Substitutions in an antibody Fv against an actinomycete sugar transferase

The target, UDP-N-acetylglucosamine--LPS N-acetylglucosamine transferase from Actinomycetes (possibly one domain of it): MRILIACSSGGHLAQALALEPWWGQHERLWVTGPTEDARLKLRDERVIECAWPTQRNLPNLARNMMLARRVIDEWRPDVVFSTGAAVAVPFLRQARRVGARSIFLETIDRIEKPSLTGRLVYPFVDEYLTQWDQLSEKLPRAQTVGLVL

The starting Fv: VH: QVQLVQSGAEVKKPGASVKVSCRASGYTDKVYNISWVRQAPGQGLEWMGWINHFTGSTDYSQKLQGRVTMTTDTSTNTVYMELRTLQSDDTAVYYCARRYTNGEKDPKLVGKYVWGQGTTVTVSS VL: DVVMTQSPLSLPVTLGQPASISCRSSQSLLYSNGNTYLNWFQQGPGQSPRRLIYKLSNRVSGVPDRFSGSGSGTDFTLKISRVEAEDVGVYYCMQSYGLRYTFGGGTKVEIK

Structure prediction before any mutation:
């Protein structure tokens, strides 16, 4: 199975890395920003660097929508997974181009309120996962998977 | 079978530039990094940097920063390395190489390097 | 940058006998994930290099088991348990701990 993992650096990346018991059994392709932290943490992985910064940057959102289309058409993942943040939107949205399953995981700091990214992807992702029951209680399509860190 | 084929030998004068090509064949996708490594006559290997073939993202060695530019042409499955302001000590064989990482479909590829045949660049007056 | 120091520079060997090549790094190559990012490459006469060992002790598929890598965070050894004629060439260690890789100076292995 091919898993495309798109996320920001920092805590989003750390939480995606903590899921290695799951993705470590599969082919992976990572998408994240060109930060030194991300490059070091992903030195053993295949990585595409996205347009950066992504937070509140509409031109880079557009560039990343085009990148997501190119990457997904070329590599044809079975699953597109993201912990956020803004980079999640283009990659999760484009998953349907190849019939890939889209999965979003809210980060550990989202106890009672969804992230902005979560609100934007909620209508269309195949799976919406949370780390706290309090958040899942407010979102009928959400499922709590427990803490990842 | 996966292969990297490089452009032919070059002779240049000091101050000129050289642009070496590296064309990939046998790969199923274009989502990989190509590293460039050079070797002066009778000397060891020197890492120069890498380029992602799909996006054109790069990172260069500090020694060569400002003199080297790597580019990609996905339509021809080719990456390029250009070294500017050549001096005699840039005379070397230049290699392109792909490093296979974790998460490969075939676990026998993990850790493998595939190298081009090398391109000899001679800088002389 | 991380400096990689190899010894010896030249290693004459007798066929069928063991050989050992040393490499030392200017800083630890042990990363917080438990991996040690030390590599060994072999380059035959007139040939492109090939990787033999990655992450300290892992043989690349197809590399004969007479090659083994070992070491600690800064001191590393490549061993050939029984040298064969095809083992002639130059051996390089390389660190991939950081973002910018560096090679050792090389050890030339020759048959006596």
């Amino acid at each position: 199975m091919r898993i495309l993992i798109a996320c920001s650096s920092g805590g989003h990346l750390a939480q995606a890395l903590a899921l290695e018991p799951w993705w470590g059994q599969h082919e992976r392709l990572w998408v994240t920003g060109p930060t030194e932290d991300a490059r070091l943490k992903l030195r053993d992985e295949r990585v595409i660097e996205c347009a950066w910064p992504t937070q509140r940057n509409l031109p880079n959102l557009a560039r990343n929508m085009m990148l997501a289309r190119r990457v997904i058409d070329e590599w044809r993942p079975d699953v597109v997974f993201s912990t956020g943040a803004a980079v999640a939107v283009p990659f999760l949205r484009q998953a349907r181009r190849v019939g890939a399953r889209s999965i979003f995981l809210e980060t550990i700091d989202r106890i009672e309120k969804p992230s902005l990214t979560g609100r934007l992807v909620y209508p269309f992702v195949d799976e919406y996962l949370t780390q706290w029951d309090q958040l899942s209680e407010k979102l009928p399509r959400a499922q709590t998977v427990g803490l990842v860190l | 079978q996966v292969q990297l084929v490089q452009s032919g030998a070059e002779v240049k004068k000091p101050g000129a530039s050289v642009k070496v090509s590296c064309r990939a064949s046998g790969y199923t996708d274009k989502v990989y990094n190509i590293s460039w490594v050079r070797q002066a006559p009778g000397q060891g290997l020197e890492w120069m940097g890498w380029i992602n073939h799909f996006t054109g993202s790069t990172d260069y060695s500090q020694k060569l920063q400002g003199r080297v530019t790597m580019t990609t042409d996905t339509s021809t499955n080719t990456v390029y390395m250009e070294l500017r302001t050549l001096q005699s000590d840039d005379t070397a064989v230049y290699y392109c190489a792909r490093r296979y990482t974790n998460g490969e479909k075939d676990p026998k590829l993990v850790g493998k390097y595939v190298w081009g045949q090398g391109t000899t660049v001679t800088v002389s007056s | 940058d991380v400096v990689m120091t190899q010894s010896p520079l030249s290693l004459p060997v007798t066929l069928g006998q063991p050989a050992s090549i040393s490499c030392r790094s200017s800083q630890s190559l042990l990363y917080s994930n438990g991996n040690t990012y030390l590599n060994w490459f072999q380059q035959g006469p007139g040939q492109s290099p090939r990787r033999l060992i990655y992450k300290l002790s892992n043989r690349v598929s197809g590399v004969p088991d007479r090659f083994s890598g070992s070491g600690s965070g800064t001191d590393f050894t490549l061993k050939i348990s029984r040298v064969e004629a095809e083992d002639v060439g130059v051996y390089y260690c390389m660190q991939s701990y950081g973002l910018r890789y560096t090679f050792g100076g090389g050890t030339k292995v020759e048959i006596k």

The site centres on the target's charged R43–R46 loop and the strands bearing E27–L29 and V47–E49. One neighbouring helix presents E36, R39 and L40, and another R70, V71, E74 and W75. Binder residues are marked HC (heavy chain) or LC (light chain), and unmarked residues are the target's. Numbering is sequential along each chain. All structures and binding changes here are computed, not measured in the lab.

1. HC D29→S pushes predicted binding downward. In CDR-H1, the aspartate forms salt bridges with R2 and R46 and rests against E74 and W75. Serine only grazes R46 and W75, and HC V31 loses its backbone hydrogen bond to R46. Serine is probably too small to engage this cluster, and the start remains the working design.

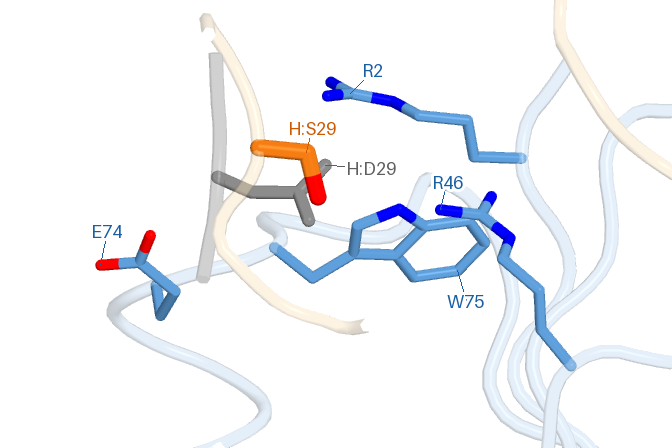
HC D29→S beside R2, R46, E74 and W75, with the old side chain gray, the new one orange and target residues blue. Here and below, any dashes link polar atoms that lie close in one sampled model; a bond that most other predictions lack is treated as absent in the text.

2. Carrying HC F54→Y and HC E104→D, the binder is predicted to be impaired. The CDR-H2 ring stays against I48, R70 and V71, now hydrogen bonding to R70 and E74, while HC D104 in CDR-H3 gains a salt bridge to R46. However, HC D29 and HC K30 lose contacts with E74. The new polar bonds may not repay that disturbance, and both substitutions are dropped.

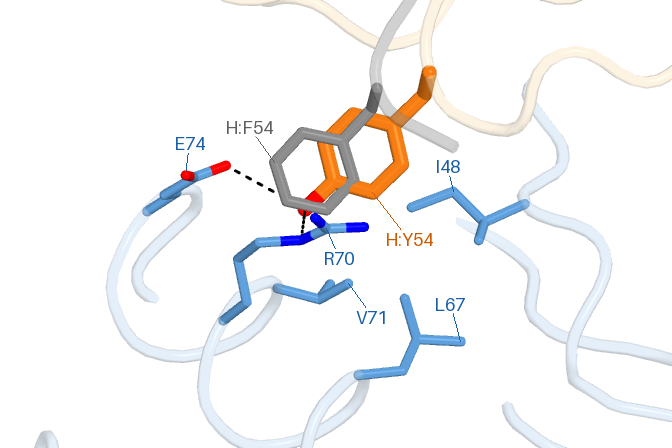
HC F54→Y with I48, R70, V71 and E74.

3. For HC T28→D with LC Y37→R, the predicted call is improved binding. HC T28 only skims E74, whereas aspartate forms a salt bridge with R2. In CDR-L1, arginine replaces the tyrosine's hydrogen bond to D44 with a salt bridge, though it lies against the like-charged R43. Either new charge pair could explain the gain, and this mutant becomes the working design.

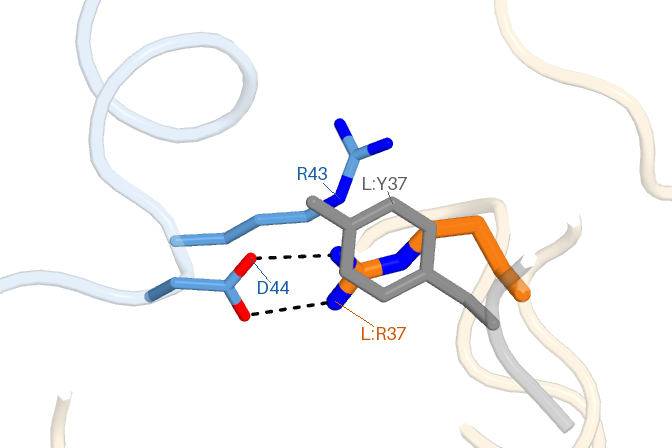
LC Y37→R with R43 and D44.

4. HC E104→D with the reversion LC R37→Y gives no appreciable predicted change from the working design. Tyrosine again lies against R43 and hydrogen bonds to D44, and HC D104 pairs with R46. Either the LC arginine matters little or the new pairing offsets its loss. The working design keeps LC R37 and HC E104.

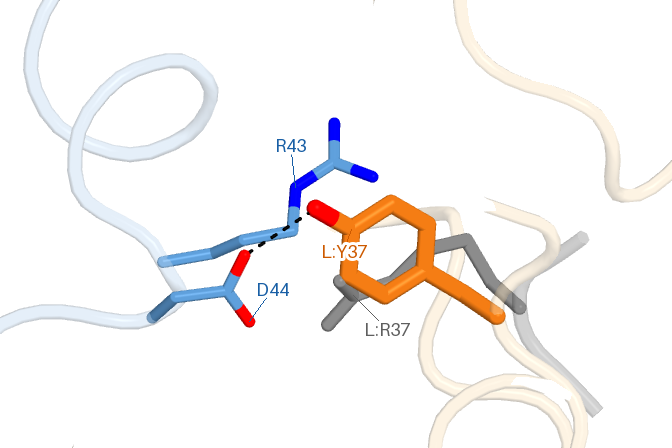
LC R37→Y with R43 and D44.

5. HC D29→E with HC T58→K lowers predicted binding. Glutamate retains the salt bridges to R2 and R46, but leaves W75 and comes close to the like-charged E27. Position HC 58, in CDR-H2, only brushes R39 with either residue. The longer acid may fit poorly, though the lysine could also contribute. Neither is kept.

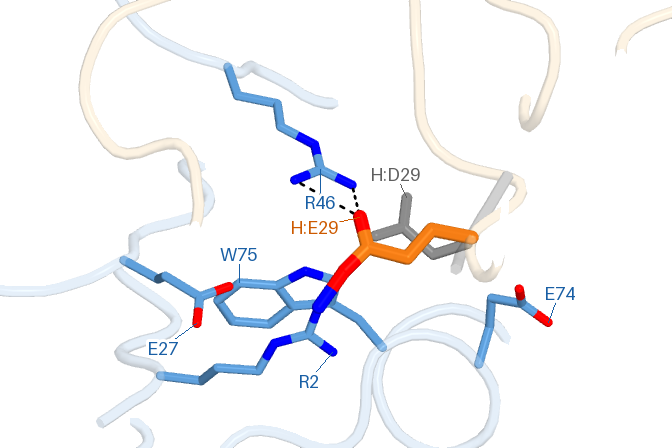
HC D29→E among R2, E27, R46, E74 and W75.

6. With HC N52→W and HC T58→W, the binder is predicted to be severely impaired and cannot be placed reliably. HC N52 normally hydrogen bonds to the backbone of V47, with HC T58 at the margin near R39. Adding so much bulk to CDR-H2 plausibly obstructs its approach to the strand, so the working design stands.

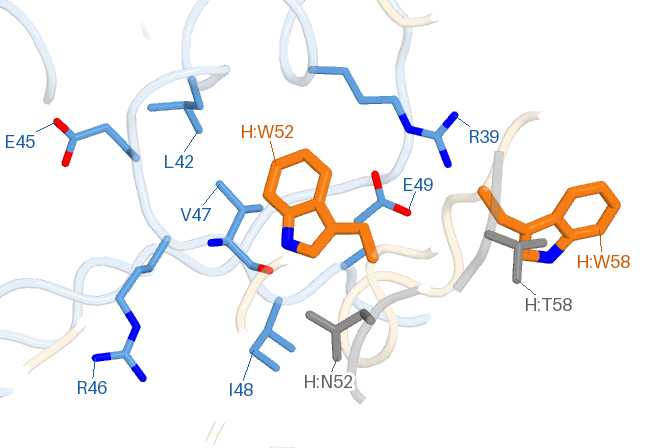
HC N52→W and HC T58→W laid onto the earlier design's pose, near R39, V47 and E49.

7. LC L99→W is called much weaker in the prediction. This CDR-L3 residue sits against E36, R39 and L40 both before and after. Elsewhere, HC N52 loses its bond to the V47 backbone and HC K30 no longer nestles against E74. The larger ring may shift the whole Fv, and leucine stays.

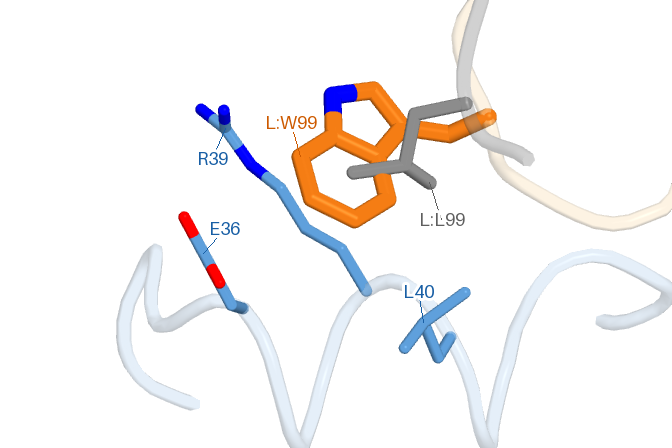
LC L99→W against E36, R39 and L40.

8. HC D29→V with HC E104→D is a large predicted regression, leaving no trustworthy docked structure. Valine cannot reproduce the aspartate's salt bridges to R2 and R46. Because HC D104 was tolerated in mutant 4, the short, branched valine is the likelier culprit, though it is not tested alone. The pair is discarded.

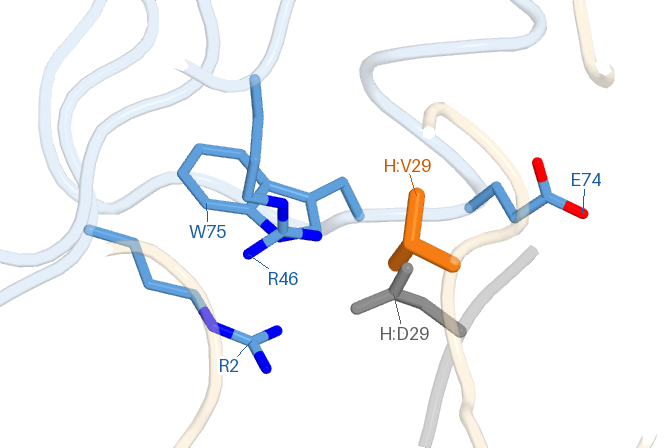
HC D29→V with R2, R46, E74 and W75.

9. HC S57→R with HC D59→S sends predicted binding sharply down, and the binding mode becomes uncertain. The original CDR-H2 residues make only glancing contact with E49 and R39, respectively, so their contacts do not explain a loss this large. Extra positive charge near R39 is one possibility. Neither substitution is carried forward.

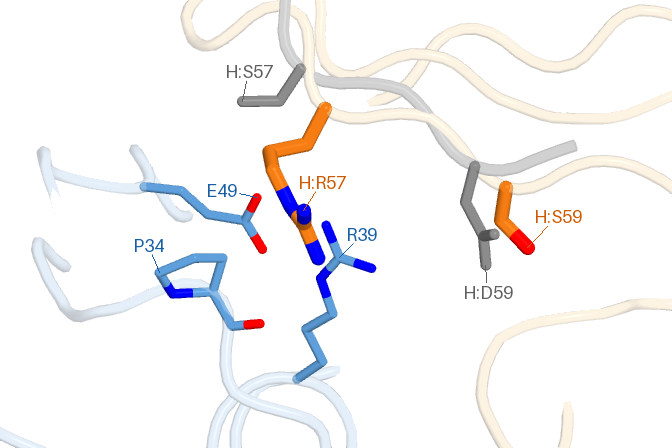
HC S57→R and HC D59→S laid onto the earlier design's pose, near P34, R39 and E49.

10. Bearing LC Y31→E and LC K55→P, the binder is expected to bind far less well, with no dependable placement. The CDR-L1 tyrosine had lain against R43, and the CDR-L2 lysine had formed a salt bridge with D44. Changing both probably undermines the LC's hold on this loop, and proline may also distort CDR-L2. Both original residues stay.

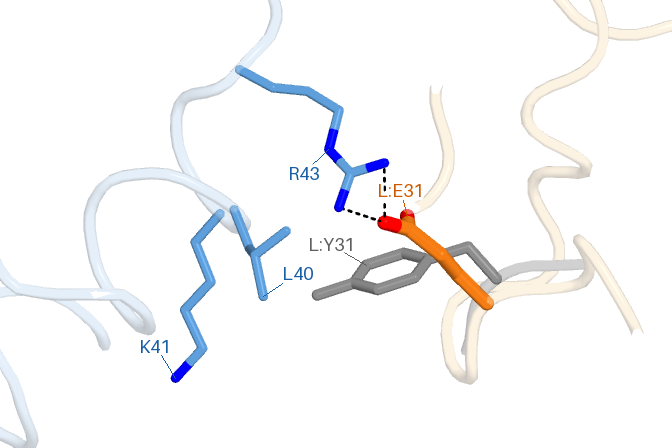
LC Y31→E near L40, K41 and R43.

11. For HC V31→F, the prediction is stronger binding. In CDR-H1, valine touches L29 and I48 and makes a backbone hydrogen bond to R46. Phenylalanine gives up that bond but extends to V71, E74 and W75, apparently filling a largely hydrophobic patch between strands and helix. HC K30 gains a salt bridge to E74 and HC G103 a backbone bond to R28, while HC D29 loses R2 and W75. This becomes the working design.

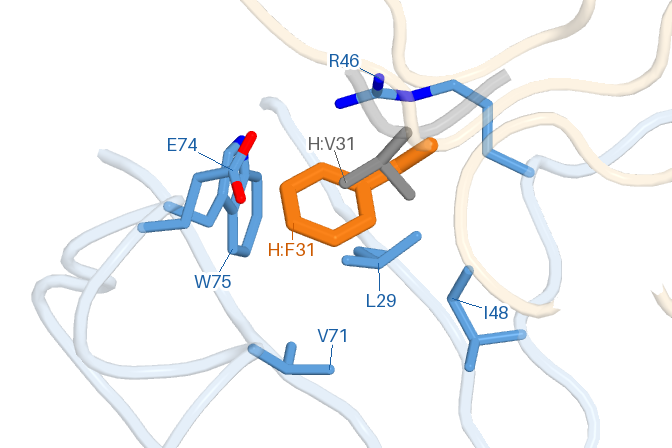
HC V31→F among L29, R46, I48, V71, E74 and W75.

12. HC T101→K with HC G103→F is a predicted step back. In CDR-H3, lysine preserves the threonine's contacts with D44 and E45 and adds a hydrogen bond to the R43 backbone. Phenylalanine leans on R28 but loses the glycine's backbone bond to it, and HC E104 no longer rests against R46. That lost backbone pairing may be the cost, and neither change is retained.

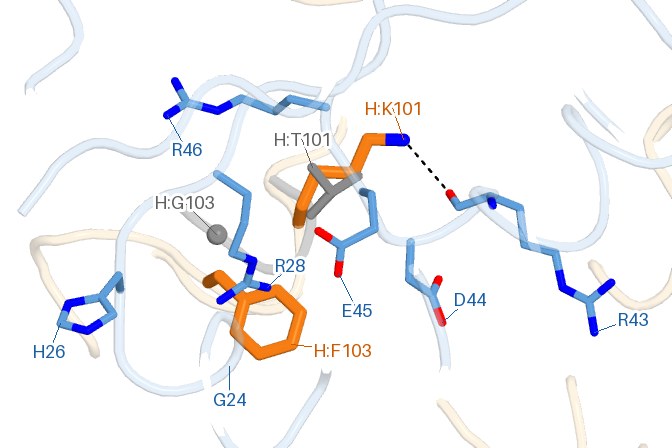
HC T101→K and HC G103→F near R28, R43, D44, E45 and R46.

13. HC F54→S moves predicted binding down. The ring covers I48, R70 and V71, whereas serine scarcely reaches I48, and the salt bridge from HC K30 to E74 also goes. Together with mutant 2, this suggests that the surface prefers a large, nonpolar partner. Phenylalanine stays.

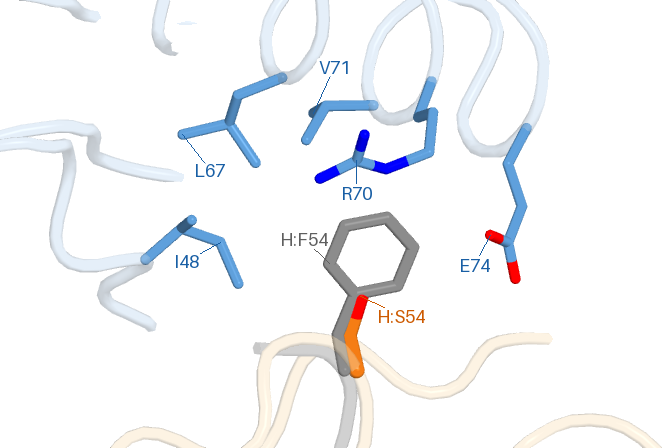
HC F54→S with I48, R70, V71 and E74.

14. With LC G98→S, the binder is essentially unchanged in predicted binding. The CDR-L3 glycine only just meets L40, and serine makes no consistent target contact. A salt bridge appears between HC D59 and R39 without evident benefit. The position seems peripheral, and the working design keeps glycine.

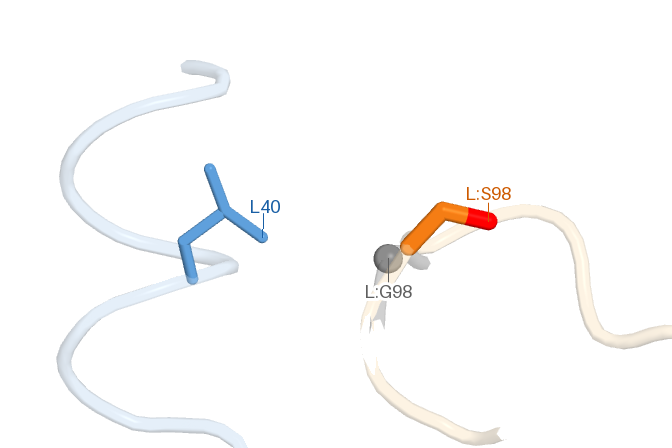
LC G98→S near L40.

15. HC D29→Y gets a predicted call of about the same binding. Tyrosine gives up the salt bridge to R46, but hydrogen bonds to R2 and lies against E74 and W75. HC F31 exchanges V71 and E74 for R46, and HC R99 loses its salt bridge to D44. Aromatic contact apparently can substitute for charge in this background, but aspartate is retained.

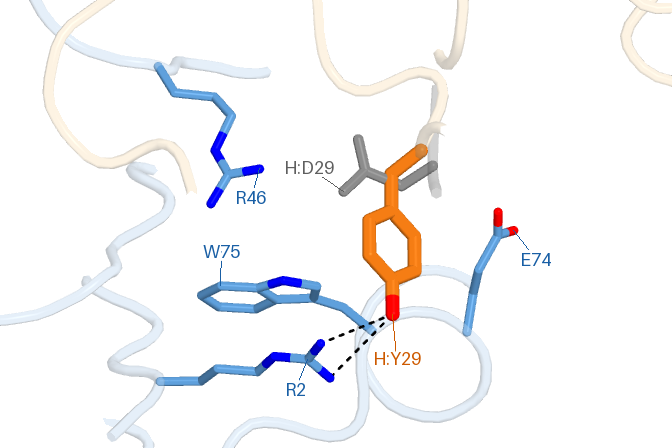
HC D29→Y with R2, R46, E74 and W75.

16. HC G103→E is a predicted regression from the working design. The backbone bond to R28 disappears, and glutamate merely skirts R28, D44 and E45. HC N102 and HC E104 lose close contact with D44 and R46, respectively, although HC K105 gains a salt bridge to E27. As in mutant 12, a side chain here seems to disturb a conformation that glycine allows, so glycine stays.

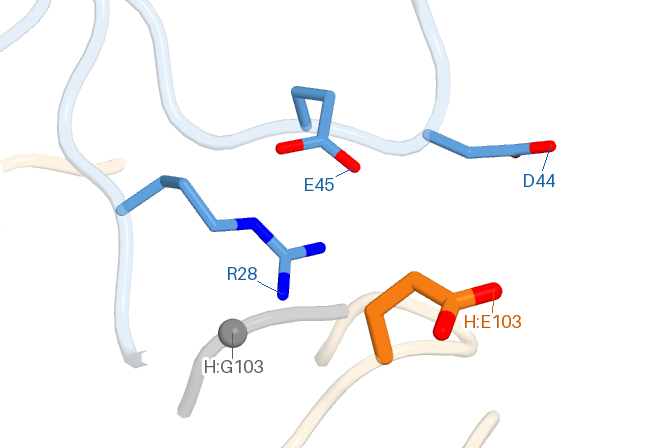
HC G103→E near R28, D44 and E45, with the old binder laid onto the new pose.

The best design overall is mutant 11, which carries HC T28→D, HC V31→F and LC Y37→R. It has a confidently modelled interface and is predicted to bind better than the start.

Its sequence: VH: QVQLVQSGAEVKKPGASVKVSCRASGYDDKFYNISWVRQAPGQGLEWMGWINHFTGSTDYSQKLQGRVTMTTDTSTNTVYMELRTLQSDDTAVYYCARRYTNGEKDPKLVGKYVWGQGTTVTVSS VL: DVVMTQSPLSLPVTLGQPASISCRSSQSLLYSNGNTRLNWFQQGPGQSPRRLIYKLSNRVSGVPDRFSGSGSGTDFTLKISRVEAEDVGVYYCMQSYGLRYTFGGGTKVEIK

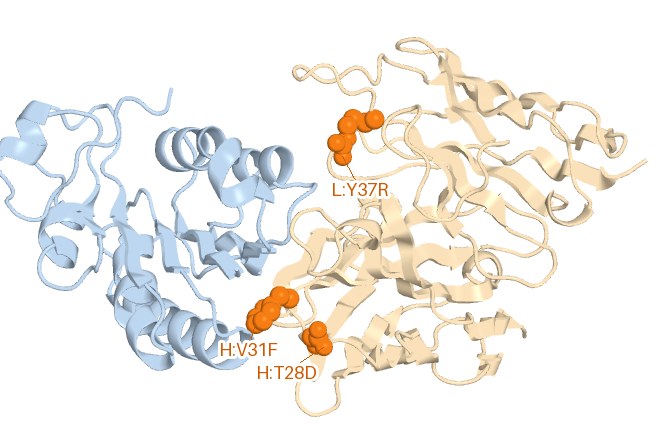
The final complex, target pale blue and binder pale orange, with side chains that differ from the start as orange spheres.

For this target, the predictions favor aromatic coverage of the patch around L29, I48, V71 and W75, with phenylalanine at HC 31 and HC 54. Around it they favor complementary charges: HC D29 and HC E104 toward R46, HC K30 toward E74, and HC R99, LC K55 and LC R37 toward D44, with LC Y31 against R43. Tyrosine is a comparable alternative at HC 29. HC D28 and LC R37 help as a pair, but their shares are unresolved, and HC D28 is not among the final model's main contacts.

The predictions also favor keeping the compact residues that meet the target's backbone, HC N52 at V47 and HC G103 at R28, along with leucine at LC 99 against R39 and L40. They argue against serine at HC 29 or HC 54, tryptophan at LC 99 and replacing the glycine at HC 103. With less certainty, since the substitutions came in pairs, they also disfavor valine or glutamate at HC 29, added bulk or positive charge in CDR-H2, and removing the LC's contacts with R43 and D44.